# Mutations in a minibinder for ICEBs1 excisionase

The target is ICEBs1 excisionase from Bacillota.

Target sequence: MVSTELFIKAAEIAKVMGKSKSYGYKIVRELNKELAQKGYMIVEGQTNRQYFYERFYGLIPAKGDD

Starting binder sequence: SLVAVVEDIIEELEKAKPYNDAELMDQAIQTVTEFANSVKSGDLSPSILRNLIRRLKNLLRKLKAKGATQDAVFLIEYVITAIERML

Predicted complex (target, then binder):
């Protein structure tokens, strides 16, 4: 069973990037600022999963394959 | 959840404590813990939130004057911003 969440939490971002949890929160704050400026709804402590991968790695998780 | 976020911030403040003024960091951790407790209890009146902001801003100013690490500054500013968004 595979679950794909719309949001990615700061702790997961920290793990993906090999950084501290504090760094993960810095990324969430920055990405949510960008998303809010574009009119998207934001959620404290987490950010859009696809936006994170696109912005930092140029990656878009494969649709329906994961 | 907001509670989980605030608890993560407390953990990160504890990790930052050895690199910062211990007394001021203990006061910051205690104040953020009071915020976490207010969130858990639902006691989020503007007077409570404004009091927490004032105390955190005062602590942040003192910590910066003593050369606080960037992580400590960011973590405290994160909480201040989160509280301000509730007002």
């Amino acid at each position: 069973m595979v679950s794909t969440e719309l949001f990615i939490k700061a702790a997961e971002i920290a793990k993906v990037m090999g950084k501290s949890k504090s760094y993960g929160y810095k990324i969430v704050r920055e990405l949510n600022k960008e998303l809010a400026q574009k009119g998207y709804m934001i959620v404290e402590g987490q950010t859009n999963r696809q936006y994170f991968y696109e912005r930092f790695y140029g990656l878009i998780p494969a649709k329906g394959d994961d | 959840s907001l509670v989980a976020v605030v608890e993560d911030i407390i953990e990160e403040l504890e990790k930052a404590k050895p690199y910062n003024d211990a007394e001021l960091m203990d006061q910051a951790i205690q104040t953020v813990t009071e915020f976490a407790n207010s969130v858990k209890s639902g006691d989020l009146s503007p007077s409570i939130l404004r009091n927490l902001i004032r105390r955190l801003k005062n602590l942040l100013r003192k910590l910066k004057a003593k050369g606080a690490t960037q992580d400590a500054v960011f973590l405290i500013e994160y909480v201040i911003t989160a509280i301000e968004r509730m007002l």

All structures and binding effects described here are computed predictions, not measurements.

1. What happens when the starting binder, our first parent, takes lysine in place of Ala4 in helix 1 and isoleucine in place of Leu75 in helix 4? Result: Predicted binding is much weaker, and the parent stays. Ala4 has no lasting target contact, and Leu75 only grazes target Ser22. The mutant cannot be placed reliably on the target, and these sparse contacts do not explain why.

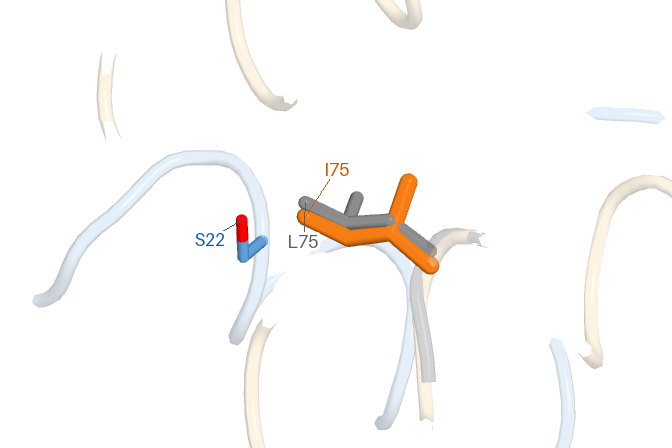
Isoleucine in place of Leu75, overlaid on the parent's pose near target Ser22, with the old side chain gray, the new one orange and target residues blue. Throughout, dashed lines are the polar contacts of just the one model drawn; the text goes by what most predictions agree on, which may be fewer bonds.

2. How does the binder fare with valine in place of Ile9, in helix 1? Result: Predicted affinity falls, so Ile9 stays. Isoleucine rests against target Tyr25, while valine, one carbon smaller, makes no lasting contact. Binder Tyr78 also loses its hydrogen bond to the backbone of target Gly45. The extra reach of isoleucine probably helps seat the binder around the Tyr25 ring.

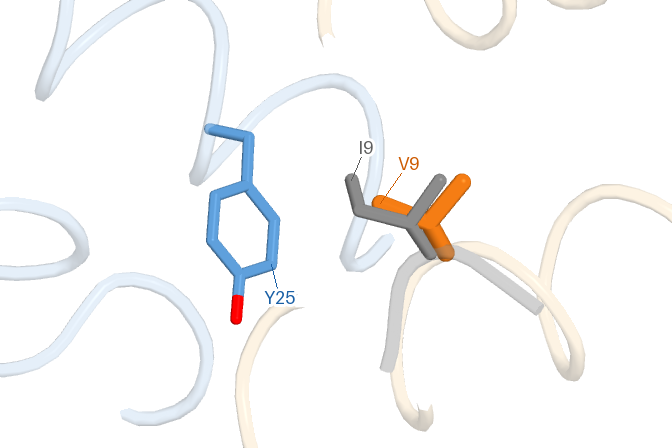
Valine in place of Ile9, beside target Tyr25.

3. What comes of isoleucine in place of Leu2 in helix 1, together with lysine in place of Ala82 in helix 4? Result: The pair is expected to hurt and is not kept. Neither original residue holds a steady contact with the target, and the model finds no dependable binding arrangement for the mutant. The contacts leave this loss unexplained.

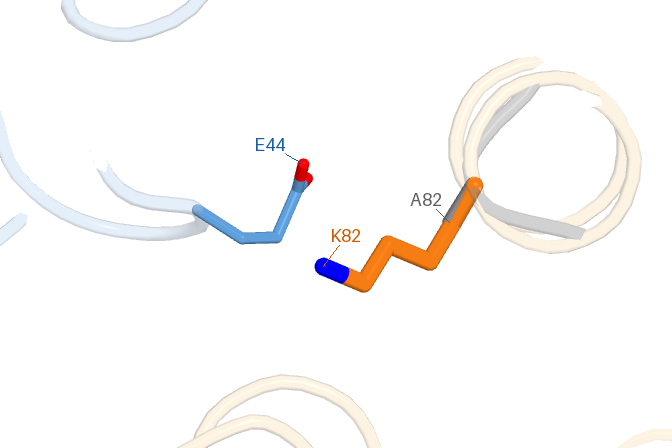
Lysine in place of Ala82, overlaid on the parent's pose near target Glu44.

4. Within helix 4, what is the effect of leucine in place of Phe74 and glutamate in place of Leu75? Result: The mutant is far less likely to bind, by the model, and is dropped. In the parent, Phe74 lies against target Tyr25 and Lys26, with Leu75 just brushing target Ser22. The mutant's placement is uncertain. Reshaping position 74 may disturb the fit, or a charge may be poorly accommodated at 75, but the two effects cannot be separated.

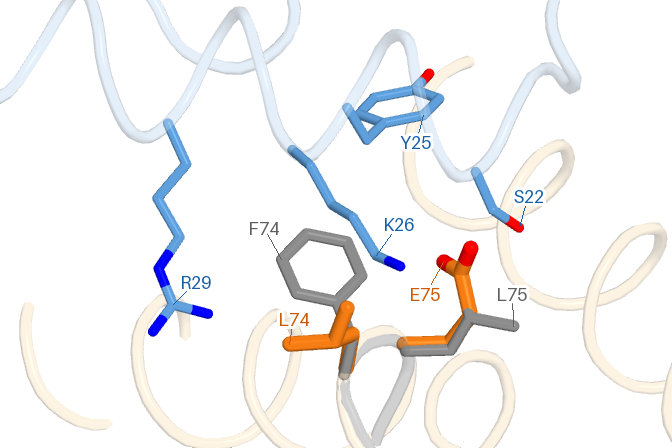
Leucine in place of Phe74 and glutamate in place of Leu75, overlaid on the parent's pose near target Ser22, Tyr25, Lys26 and Arg29.

5. What if helix 4 carries tyrosine in place of Asp71 and glutamate in place of Phe74? Result: Predicted affinity decreases sharply, and the parent is retained. The mutations remove the carboxylate that forms a salt bridge with target Lys26 and the ring that meets target Tyr25 and Lys26. No reliable complex emerges, which suggests that an acid at 74 does not simply make up for one lost at 71.

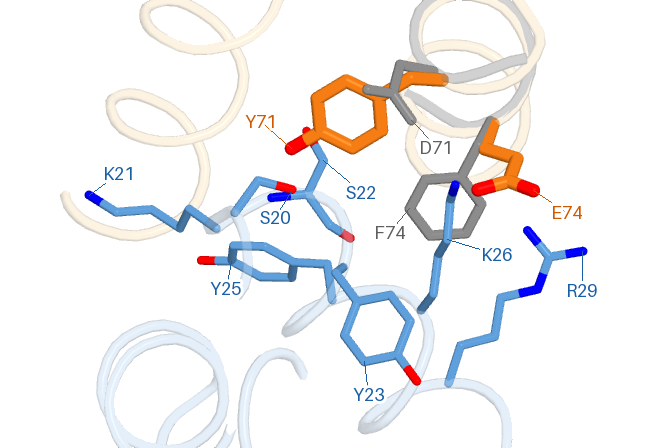
Tyrosine in place of Asp71 and glutamate in place of Phe74, overlaid on the parent's pose near target Ser22, Tyr25 and Lys26.

6. How does the model respond to methionine in place of Asp8 in helix 1 and lysine in place of Glu77 in helix 4? Result: Predicted binding is far weaker, so neither is kept. Asp8 forms a salt bridge with target Lys21 and a hydrogen bond with target Tyr25, bonds that methionine is ill equipped to replace. Glu77 lies at the fringe of target Arg29, where lysine could be repelled. Either change might account for the mutant's lack of a clear binding position.

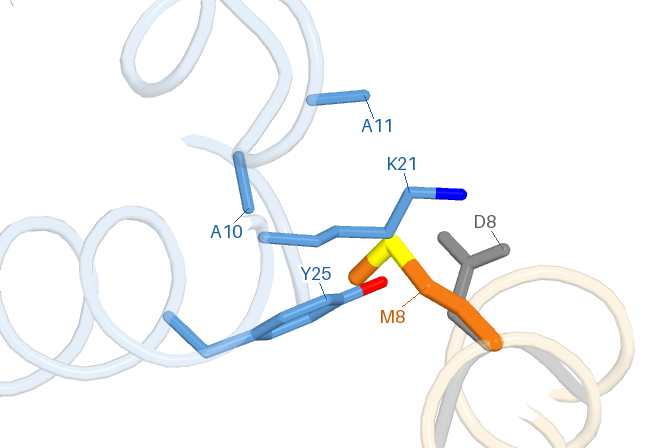
Methionine in place of Asp8, overlaid on the parent's pose near target Lys21 and Tyr25.

7. What do tryptophan in place of Val5 and tyrosine in place of Glu11 do in helix 1? Result: They are expected to hurt badly, and the parent stands. Val5 sits against target Tyr25, and Glu11 pairs with the charge of target Lys21. With both replaced, the model cannot settle on a complex. Tryptophan may be too bulky for the space valine fills, though the lost charge could also contribute.

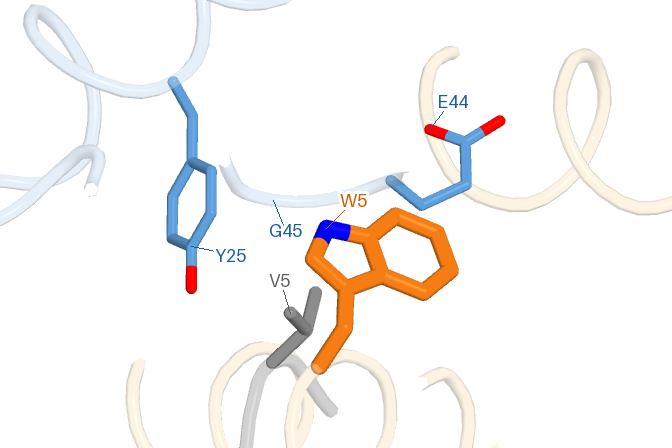
Tryptophan in place of Val5, with target Tyr25, Glu44 and Gly45.

8. What follows from leucine in place of Glu12 in helix 1 and serine in place of Thr81 in helix 4? Result: Predicted affinity rises, and this mutant becomes the parent. Glu12 touches target Lys21 and hydrogen-bonds to target Ser22; leucine gives up that bonding and lies against Lys21 and target Tyr25. Neither residue at 81 holds a steady contact. Elsewhere, binder Leu2, Val5 and Arg85 gain contact with target Glu44, Gly45 and Ile42, respectively. Binder Glu11 loses its salt bridge to Lys21, and binder Tyr78 its close fit against Glu44. A better seating on the target's loop may explain the gain, but neither mutation can be credited alone.

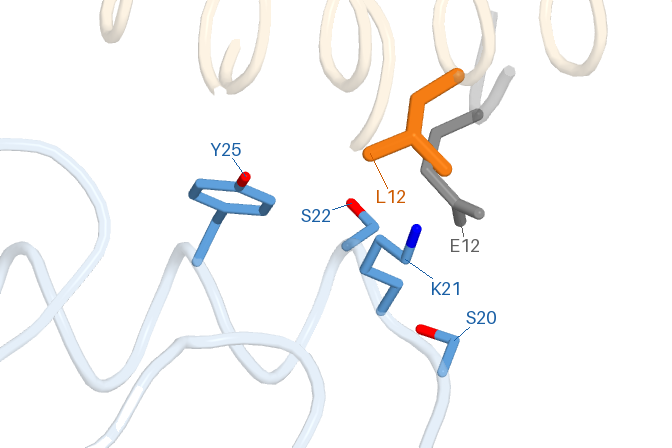
Leucine in place of Glu12, with target Ser20, Lys21, Ser22 and Tyr25.

9. What about tyrosine in place of Leu12, at the same site in helix 1? Result: Predicted binding is stronger, and Tyr12 is carried forward in the new parent. Tyrosine keeps the contact with target Lys21 but not with target Tyr25. Binder Asp71 trades its salt bridge to target Lys26 for a hydrogen bond to target Ser20, and both it and binder Phe74 now touch target Ser22. Phe74 and binder Asp8 no longer press against Tyr25, although Asp8 keeps its hydrogen bond. The benefit may come from this shift of helix 4 toward the serines.

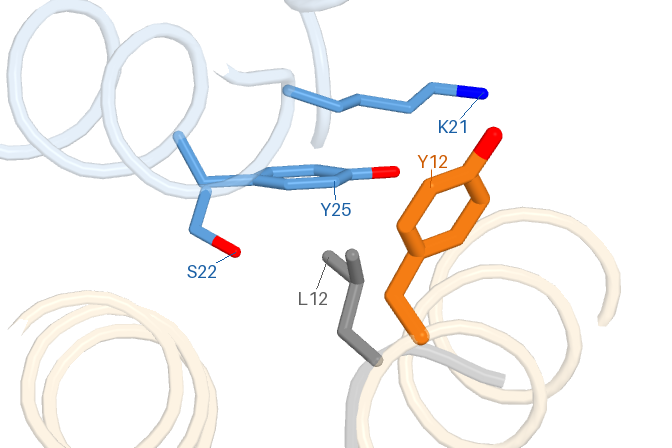
Tyrosine in place of Leu12, with target Lys21, Ser22 and Tyr25.

10. How do serine in place of Asp71 and lysine in place of Arg85, both in helix 4, affect the design? Result: Predicted affinity falls steeply, and both are discarded. Asp71 hydrogen-bonds to target Ser20, while Arg85 leans on target Ile42 and forms a salt bridge with target Glu44. The mutant has no trustworthy placement. Serine may be too short for the first role, and lysine, though positive, lacks arginine's broad hydrogen-bonding tip for the second.

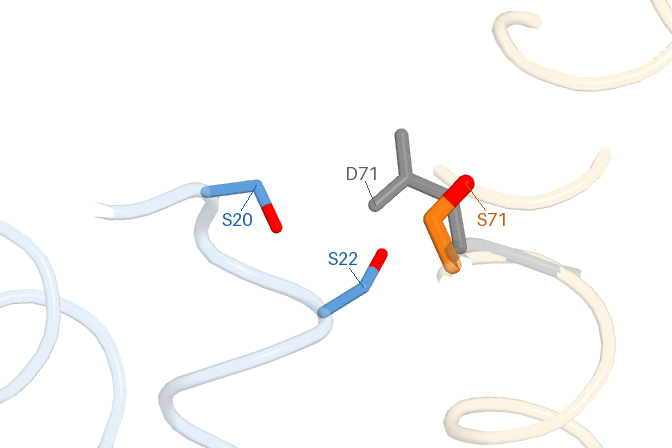
Serine in place of Asp71, overlaid on the parent's pose near target Ser20 and Ser22.

11. What happens with threonine in place of Asp8 in helix 1 and serine in place of Arg85 in helix 4? Result: By the model, binding becomes much less likely, so the parent is unchanged. The original residues form salt bridges with target Lys21 and Glu44, respectively. Small neutral side chains can supply neither, a plausible reason why no well-defined complex appears.

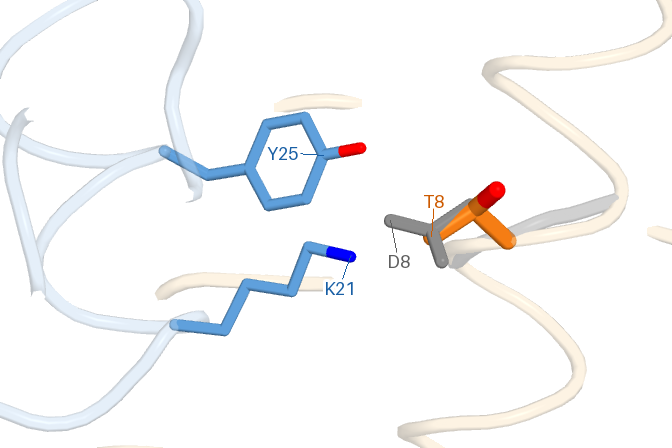
Threonine in place of Asp8, overlaid on the parent's pose near target Lys21 and Tyr25.

12. What is the outcome of alanine in place of Asp71 and tyrosine in place of Phe74 in helix 4? Result: A large decrease in predicted affinity rules the pair out. Alanine cannot reproduce the hydrogen bond from Asp71 to target Ser20, and tyrosine adds a hydroxyl to a ring already lying against target Ser22, Tyr23 and Lys26. Lost bonding or crowding could be responsible, but the mutant's position is too uncertain to tell.

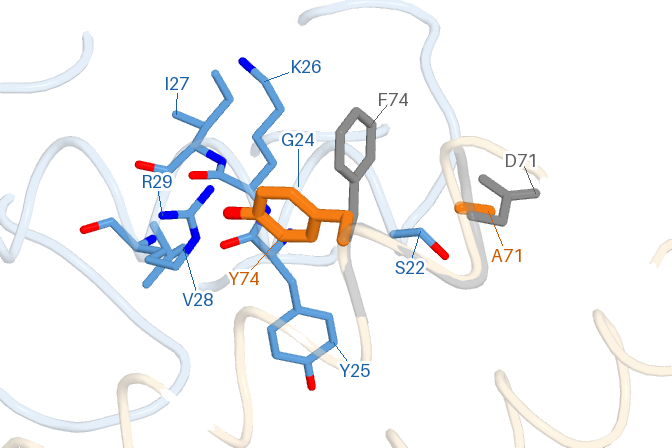
Tyrosine in place of Phe74 and alanine in place of Asp71, overlaid on the parent's pose near target Ser22, Tyr25 and Lys26.

13. What does proline in place of Arg85 do near the end of helix 4? Result: This mutation is expected to hurt severely, and Arg85 stays. Arginine reaches target Ile42 and Glu44, whereas the mutant finds no convincing position on the target. Proline removes both reach and charge and may also distort the helix, so the loss need not reflect the salt bridge alone.

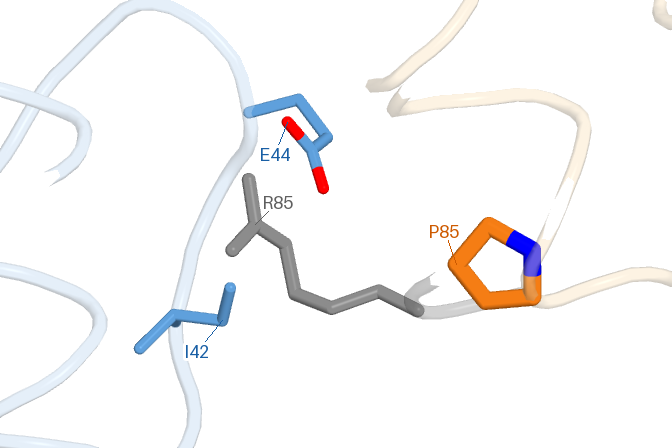
Proline in place of Arg85, with target Ile42 and Glu44.

14. How does the binder respond to phenylalanine in place of Tyr12 in helix 1 and glutamate in place of Arg85 in helix 4? Result: Predicted binding weakens greatly, and the mutant is set aside. Phenylalanine retains the ring that meets target Lys21 in the parent, but glutamate reverses the charge facing target Glu44. Repulsion there is a plausible reason why no reliable complex forms in the model, although the missing hydroxyl at 12 is not tested separately.

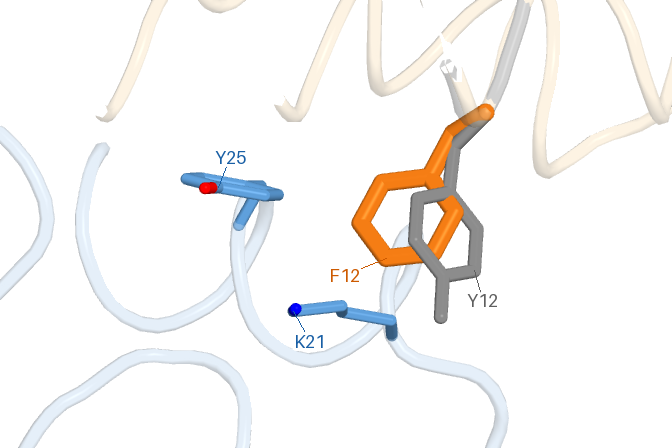
Phenylalanine in place of Tyr12, overlaid on the parent's pose near target Lys21 and Tyr25.

15. What comes of aspartate in place of Glu77 and phenylalanine in place of Tyr78, neighbors in helix 4? Result: Predicted affinity drops a long way, and the parent remains. In this parent, Glu77 forms a salt bridge with target Arg29. Tyr78 nestles among target Tyr25, Val28 and Arg29 and hydrogen-bonds to target Glu44 and the Gly45 backbone. The mutant's placement is unresolved, but a shorter acid may fall short of Arg29, and phenylalanine has no hydroxyl to bond with the loop.

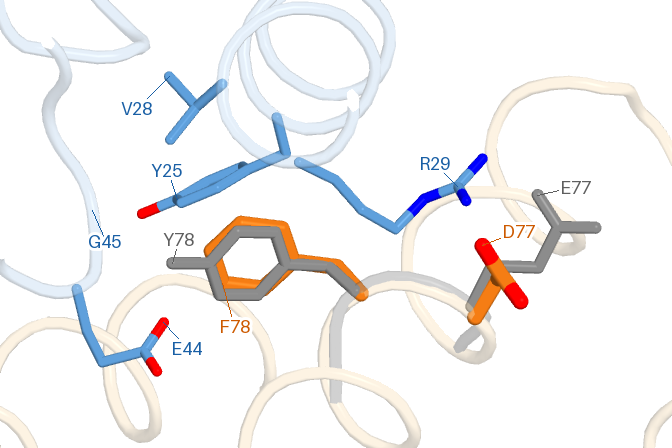
Phenylalanine in place of Tyr78 and aspartate in place of Glu77, overlaid on the parent's pose near target Tyr25, Val28, Arg29, Glu44 and Gly45.

16. What if the binder has glutamate in place of Tyr12 in helix 1 and asparagine in place of Phe74 in helix 4? Result: Predicted affinity increases, making this mutant the parent. Glutamate, the starting residue at 12, keeps tyrosine's contact with target Lys21 and adds a salt bridge to it. Asparagine still touches target Ser22 and Lys26 but leaves target Tyr23. Binder Asp8 now rests against Lys21, and binder Asp71 gains a hydrogen bond to Ser22. Charge pairing and a compact polar residue near the serine may both help, though their shares are unknown.

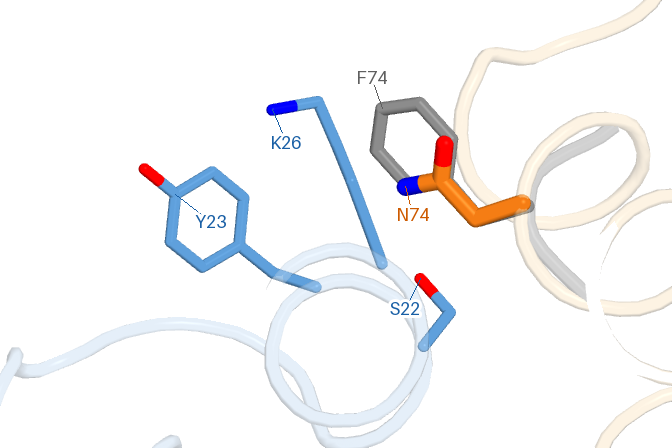
Asparagine in place of Phe74, with target Ser22, Tyr23 and Lys26.

17. What is the effect of asparagine in place of Asp8, in helix 1? Result: The mutant is far less likely to bind, by the model, so Asp8 stays. Aspartate forms a salt bridge with target Lys21 and a hydrogen bond with target Tyr25. Asparagine is nearly the same size but neutral, and the model can no longer place the binder reliably. The negative charge therefore seems important, consistent with the losses in the mutants carrying methionine or threonine here.

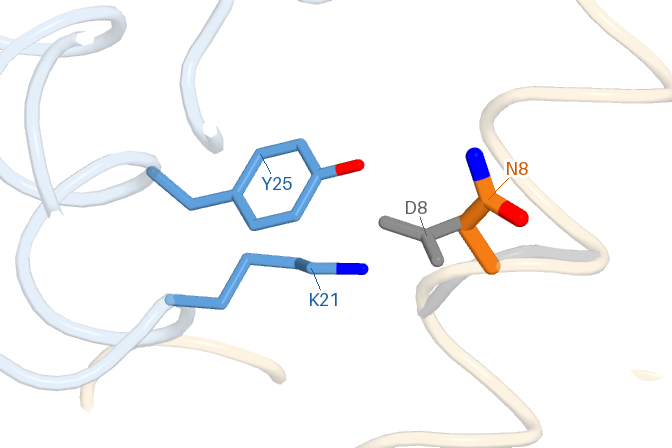
Asparagine in place of Asp8, overlaid on the parent's pose near target Lys21 and Tyr25.

18. What happens with lysine in place of Glu12 in helix 1 and lysine in place of Glu77 in helix 4? Result: Predicted binding is much weaker, and the parent is kept. The glutamates form salt bridges with target Lys21 and Arg29, respectively. Lysines would set like charges against each other at both sites, which probably explains the lack of a dependable complex, though neither reversal is tested alone.

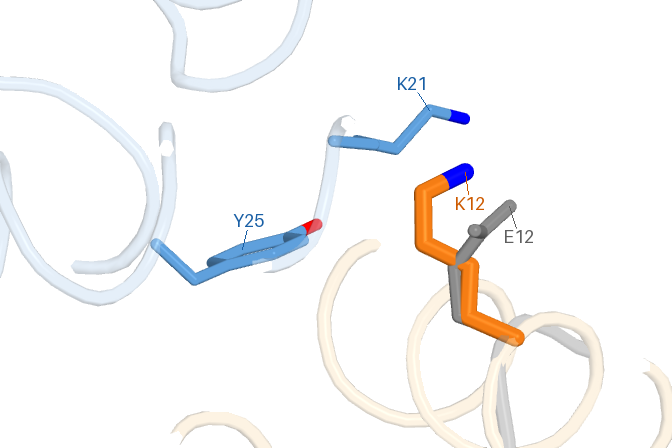
Lysine in place of Glu12, overlaid on the parent's pose near target Lys21 and Tyr25.

The best design overall is mutant 16, with far stronger predicted binding than the start and a confidently modelled interface. Because position 12 returns to glutamate, it differs from the start only by asparagine in place of Phe74 and serine in place of Thr81, which in this complex touches target Arg29.

Final binder sequence: SLVAVVEDIIEELEKAKPYNDAELMDQAIQTVTEFANSVKSGDLSPSILRNLIRRLKNLLRKLKAKGATQDAVNLIEYVISAIERML

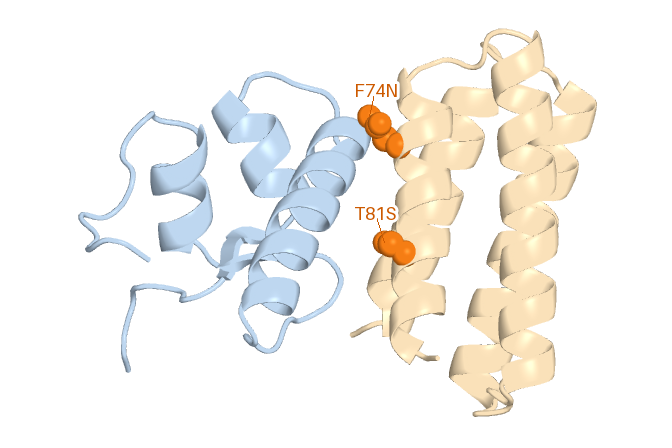
The whole final complex, with the target pale blue, the binder pale orange and the side chains that differ from the start as orange spheres.

On binder helix 1, the predictions favor aspartate at 8, bonded to target Lys21 and Tyr25, with the nonpolar Val5 and Ile9 against the Tyr25 ring. Position 12 is more tolerant: leucine, tyrosine and glutamate all appear in improved designs, and the best uses glutamate to pair with Lys21.

On binder helix 4, they favor Asp71 bonding to target Ser20 and Ser22, a compact polar Asn74 beside Ser22 and target Lys26, and Glu77 and the small Ser81 at target Arg29. Tyr78 links the target's helix to its loop at Glu44 and Gly45, while Arg85 supplies a long, positive side chain for target Ile42 and Glu44. Most of these preferences rest on contacts and paired mutations, so their individual weights are uncertain.

Single mutations give the clearest predicted warnings: avoid neutralizing Asp8, shortening Ile9 or putting proline at 85. Paired mutations also argue against great bulk at 5, removing the acid at 71 or the hydroxyl at 78, and placing like charges opposite target Lys21, Arg29 or Glu44.